The target is a GPW/gp25 family protein from Jatrophihabitans sp.

Target sequence: EDLDRSIRMVLLTAPGERLMRPDFGCRIWDLLFEPVTGNLLGLIAEAVRDSLARWEPRIVVDDVQPVIDADDAALIRITISYRVRVTNDRRNLVYPFYVIPHEPEV

Starting binder sequence: SKEIERILEDQEREMSETLNSNLSAKEKRRKFIEIYKESLKKVHEYQQKYAVGSVEGLLEVESALEKTHDKYVKYKKLLKEQNQ

The two are predicted to dock like this:
Amino acid sequence: EDLDRSIRMVLLTAPGERLMRPDFGCRIWDLLFEPVTGNLLGLIAEAVRDSLARWEPRIVVDDVQPVIDADDAALIRITISYRVRVTNDRRNLVYPFYVIPHEPEV
Amino acid sequence: SKEIERILEDQEREMSETLNSNLSAKEKRRKFIEIYKESLKKVHEYQQKYAVGSVEGLLEVESALEKTHDKYVKYKKLLKEQNQ
């Protein structure tokens, strides 16, 4: 539970938001207005993996899998699979990331 | 926060006005996306300007992002029903 909250804090914080630690956070917020392309999912996964590796040292990230919701083009579900370093326990967290859909509906 | 409430109220009003307008269904969908984009931008600007530094503040922003998204989805659904 405490790790879950910590992970969410890292992801929710854009760099520059914390006065005492301006580099804390995750760069996925830089991607919010980027066109939704196949490359975007890779950039999201990289940003999430990088931020957690730097700012949540109690875990090892095994995988980050962002997936566009099948029924909602404005929702990317980011599944984060990780291990707790001390116990080697495996856990998952699904984080919703809301994006701008590229509209072409007829 | 009062700023977040205002952003959400403005989004609701603008999307409702668009739904009830004379625009085509395609134009309404495009305008819903623009309204949603502007609302997310405003929440993001609030987040950047007012580094809240607390779990409660960040959860407020998380809730606001979800609500802006939910309003967009709600109005897309209403438009689909309008054009049945």

All structures and binding effects described here are computed predictions, not measurements.

The first trial makes Q47Y in helix 2 of the binder, where the glutamine hydrogen-bonds to the target's L12 backbone and to E17. The variant scores above the starting design and becomes the parent sequence. Y47 gives up those bonds and lies against target L12, while binder H44 picks up a bond to the L12 backbone. The gain may come from covering a hydrophobic side chain while its backbone keeps a polar partner.

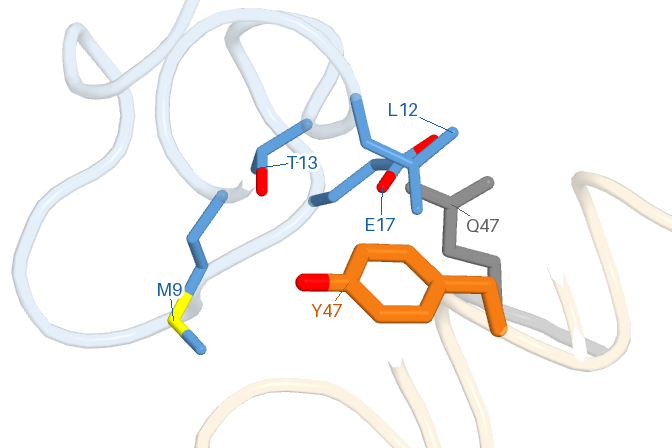
Q47Y beside target M9, L12, T13 and E17, with the old side chain in gray, the new one in orange and target residues in blue. Here and below, any dashes link polar atoms that lie close in one sampled model; the discussion ignores those that don't recur across predictions.

Y36F removes the hydroxyl from a helix 2 tyrosine that bonds to the backbone of target V99 and rests on I100 and P101. Predicted binding is essentially unchanged, so the parent sequence stays. F36 sits against target A74, I100 and P101, which suggests that ring packing matters more here than the hydrogen bond.

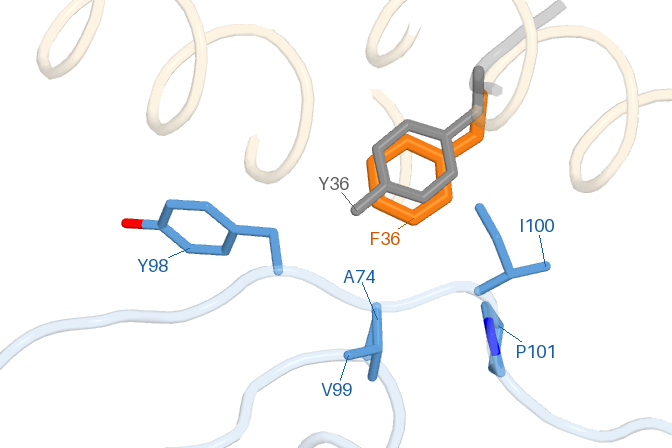
Y36F with target A74 and Y98 through P101.

Earlier in helix 2, R29L replaces an arginine that only grazes target P104 and V106. The variant scores level with the parent sequence and is not kept. Leucine makes fuller contact with both residues, but they lie in the target's terminal tail, which may be too mobile to reward packing.

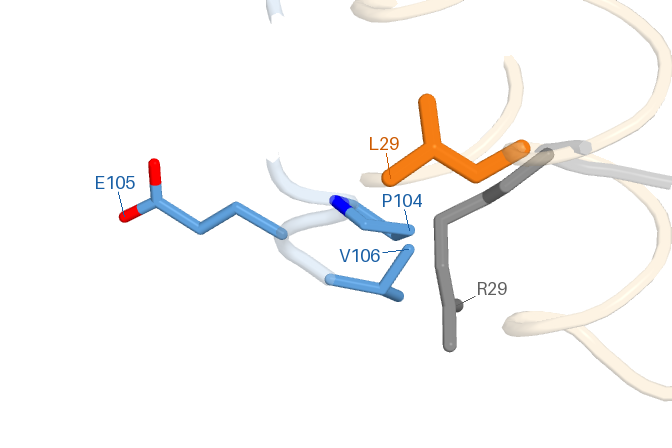
R29L near target P104, E105 and V106.

Y36H returns to the tyrosine that touches target I100 and P101 and bonds to the V99 backbone. The predicted effect is strongly negative. H36 holds only I100, and although a few contacts form elsewhere, binder K37 leaves target I100 and binder H44 loses its bond to target L12. Since phenylalanine is tolerated, the likely problem is that histidine is too small and polar for this hydrophobic patch.

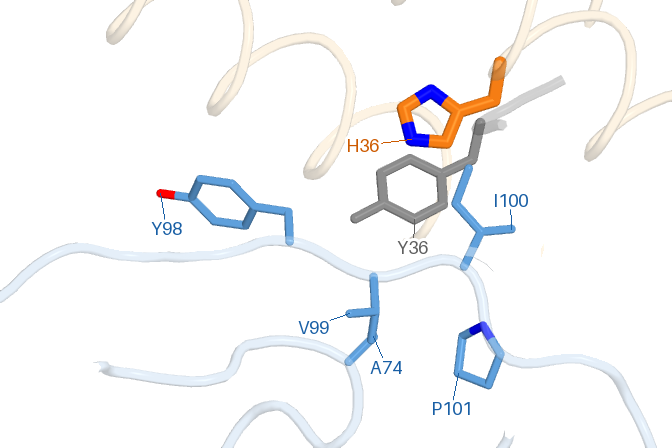
Y36H with target A74 and Y98 through P101.

L40F enlarges a helix 2 leucine that just reaches target Y98 and I100. This variant scores far below the parent sequence. F40 contacts target W29, L32, Y98 and I100, while binder Y36 loses its backbone hydrogen bond. The ring probably needs more room than the site offers, so the added contacts may reflect crowding.

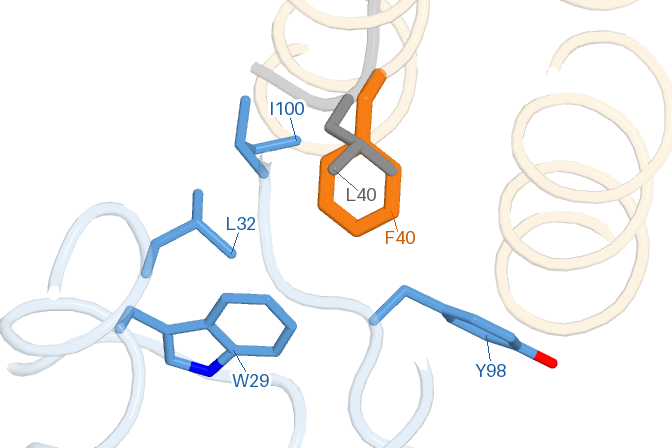
L40F among target W29, L32, Y98 and I100.

In helix 3, V73Q changes a valine that sits at the edge of contact with target D72. The effect is neutral in silico, and valine stays. Q73 does hydrogen-bond to D72, but such a bond may do little more than replace those both groups would make with water.

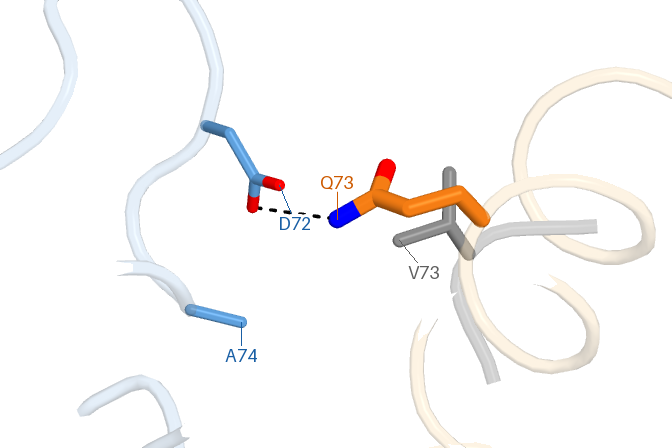
V73Q beside target D72 and A74.

E66K reverses the charge of a helix 3 residue lying against target Y98. The substitution is predicted to strengthen binding and is carried forward. K66 rests on the same ring, and binder Y36 gains contact with target V99. No new salt bridge appears, so the contacts offer little explanation, though a positive charge may suit a target that is acidic overall.

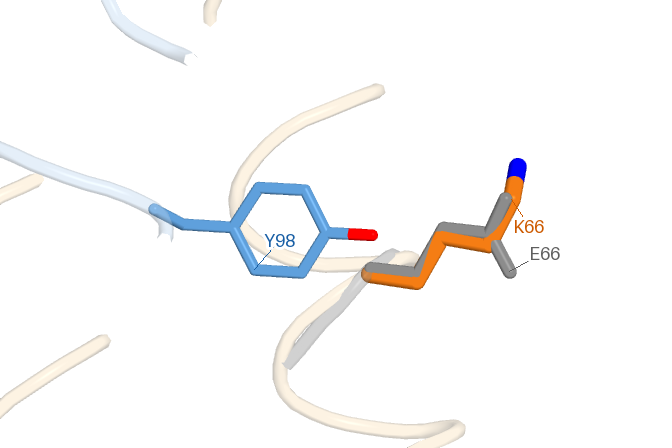
E66K against target Y98.

S39A alters a helix 2 serine with no persistent contact with the target. The variant scores about the same as the parent sequence and is set aside. Alanine makes no lasting contact either, and binder V52 slips off target R18 at no apparent cost.

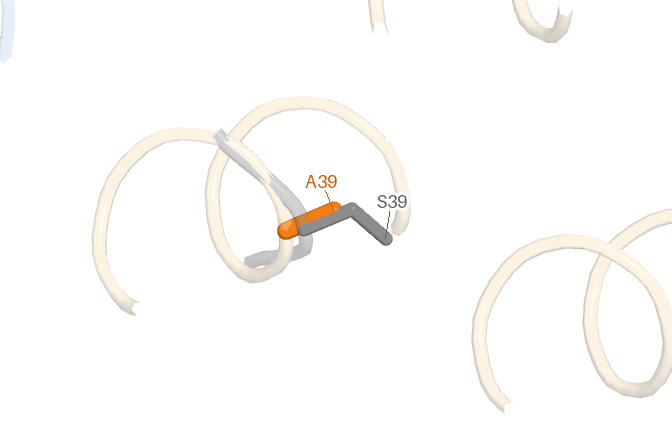
S39A, with no target residue close enough to be drawn.

The next trial pairs E45D with A51G, both in helix 2, where neither original residue steadily engages the target. Together they outperform the parent sequence in silico, and both are kept. The new residues also stay off the target, but binder V52 shifts from target R18 to L19, and binder K49 comes close to the like-charged R18. Glycine at the helix end might let the following loop settle differently, although the trial cannot separate the two substitutions.

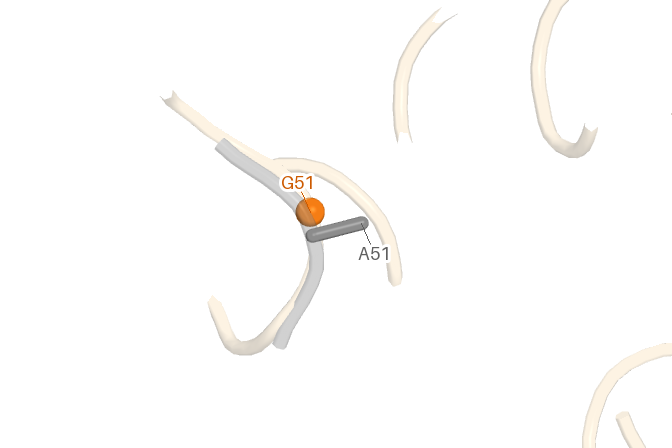
A51G, with no target residue near enough to show.

Q48K and E62S are then made together. Q48 in helix 2 touches target A14 and bonds to its backbone, while E62 in helix 3 forms a salt bridge with target R8. The pair is far inferior by the score. K48 finds no stable partner, S62 only brushes target L12, and binder H44 loses its bond to the L12 backbone. Losing these polar anchors plausibly explains the drop, but each substitution's share is unknown.

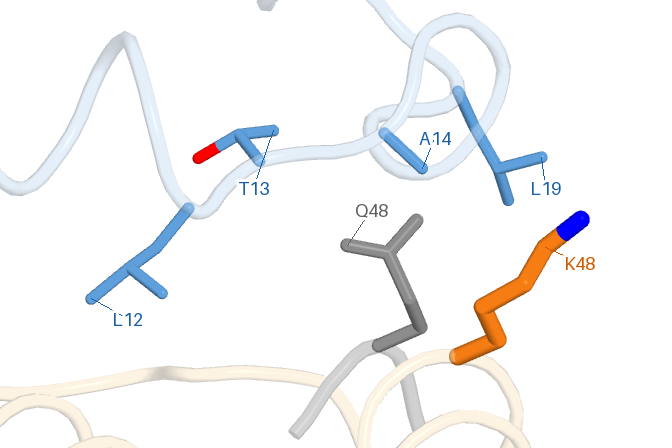
Q48K near target L12, T13, A14 and L19.

I33V shortens a helix 2 residue that leans on target E103, and in the same trial V52E puts a charge on the loop residue touching target T13 and L19. The variant underperforms the parent sequence in silico. V33 makes only glancing contact with target I100. E52 keeps T13 and forms a salt bridge with target R18, but leaves L19, and binder Y47 loses its hold on T13. The new ion pair apparently does not repay the lost contacts, though either substitution could be responsible.

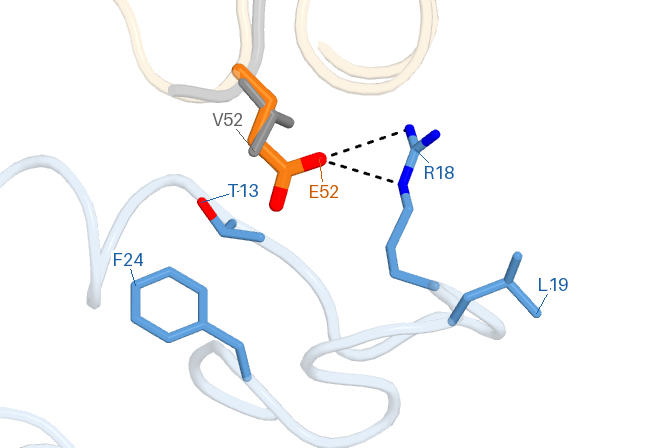
V52E with target T13, R18, L19 and F24.

K49L and H69L introduce two leucines. K49 in helix 2 lies against target R18, and H69 in helix 3 hydrogen-bonds to target D72 while touching A74 and Y98. The combination is predicted to weaken binding greatly. L49 disengages from the target, and L69 contacts target L75 and Y98 but loses D72 and A74. Binder Y47 also parts from target T13. Any relief of charge repulsion seems to be outweighed, perhaps because leucine cannot replace the histidine's hydrogen bond, but neither change is tested alone.

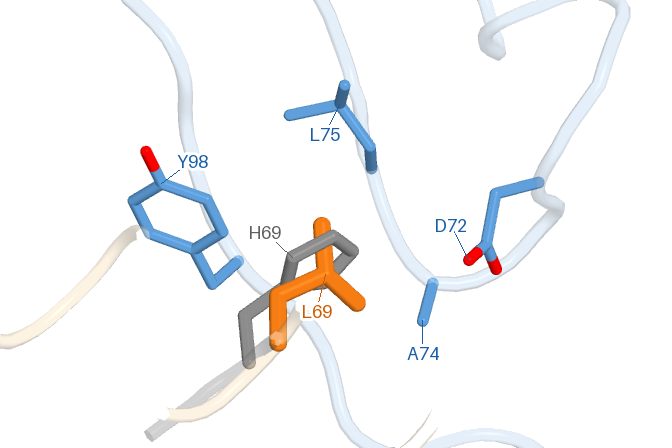
H69L among target D72, A74, L75 and Y98.

Y47I replaces the tyrosine that by now covers target L12 and T13 and hydrogen-bonds to T13. The predicted effect is negative. I47 scarcely reaches target L12 and E17, and binder H44 and Q48 both lose their bonds to the target backbone. Hydrophobicity alone seems insufficient here: tyrosine offers reach, a broad ring and a polar tip, a combination that neither isoleucine nor glutamine has.

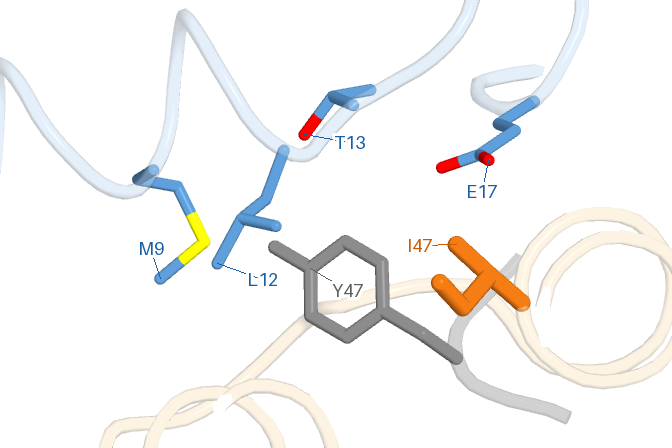
Y47I beside target M9, L12, T13 and E17.

K76P changes a helix 3 lysine that has no consistent target contact in the parent sequence. The variant scores far below that sequence. No reliable bound arrangement is predicted, so there are no contacts to interpret. Proline lacks the backbone NH that a helix needs, and it may distort the helix that presents binder H69 and Y72.

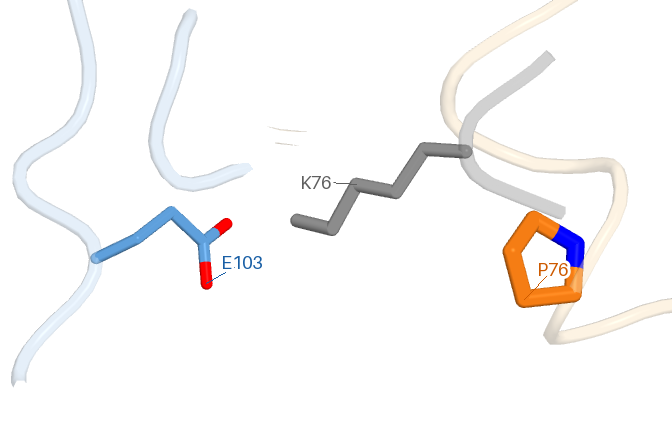
K76P laid onto the earlier design's pose, near target E103.

R29L is tried again in the updated parent sequence, where the arginine only skims target E103. Predicted binding again hardly moves, and arginine is retained. L29 settles on target P104, consistent with the idea that packing against this tail adds little.

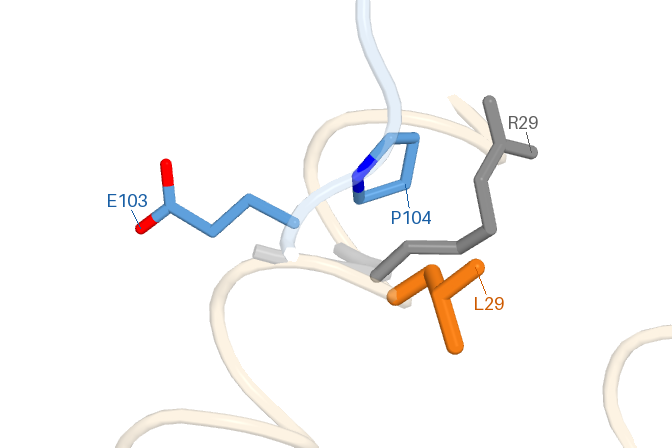
R29L near target E103 and P104.

L40Y places a tyrosine where the helix 2 leucine now touches target L32. The variant underperforms by a wide margin in silico. Y40 contacts target W29, L32, Y98 and I100 and bonds to the Y98 backbone, but binder Y36, K41 and V52 lose contact with target V99, F33 and L19, respectively. As with phenylalanine, a bulky ring seems to gain local contacts at the expense of the surrounding fit.

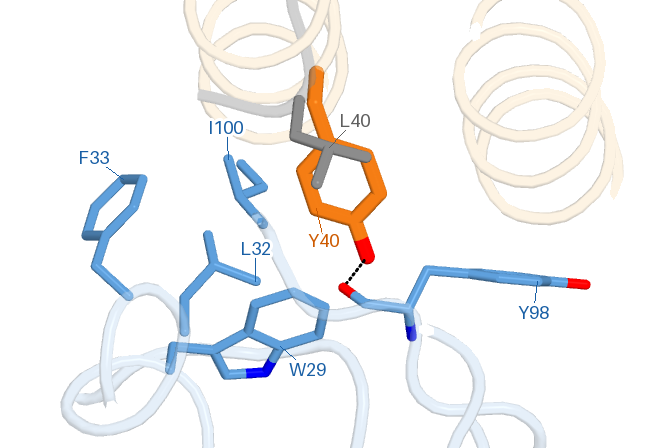
L40Y among target W29, L32, F33, Y98 and I100.

The best design of the run carries E45D, Q47Y, A51G and E66K. It scores far above the starting design, and its interface is predicted with confidence.

Final binder sequence: SKEIERILEDQEREMSETLNSNLSAKEKRRKFIEIYKESLKKVHDYYQKYGVGSVEGLLEVESALKKTHDKYVKYKKLLKEQNQ

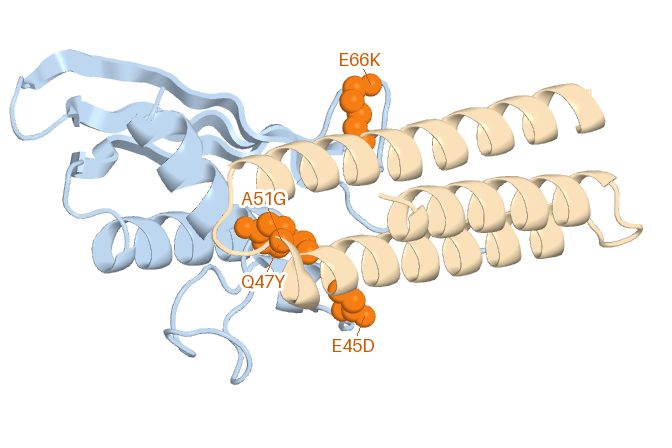
The final complex, with the target in pale blue, the binder in pale orange and the side chains that differ from the start as orange spheres.

The predictions favor a binder that lays helices 2 and 3 across two parts of the target, one around L12 to A14 and the other around Y98 to P101. At the first, they favor tyrosine at binder position 47, supported by H44 and Q48 bonding to the target backbone, V52 against target T13 and L19, and E62 paired with target R8. At the second, they favor a hydrophobic aromatic ring at position 36, either tyrosine or phenylalanine, lysine over glutamate at 66, and H69 bonding to target D72. Between these regions, position 40 does better with leucine than with either aromatic residue tried.

The evidence for keeping binder I33, Q48, K49, V52, E62 and H69 comes from paired substitutions and is less certain, as is the individual value of D45 and G51. Binder L58, V61, L65 and Y72 supply further modelled packing but are untested. Extra contacts from positions 29 and 73 bring no predicted gain. The predictions argue against an aromatic ring at 40, a small polar ring at 36, a short branched side chain at 47, proline within helix 3, and removing the polar anchors at 48 and 62 together.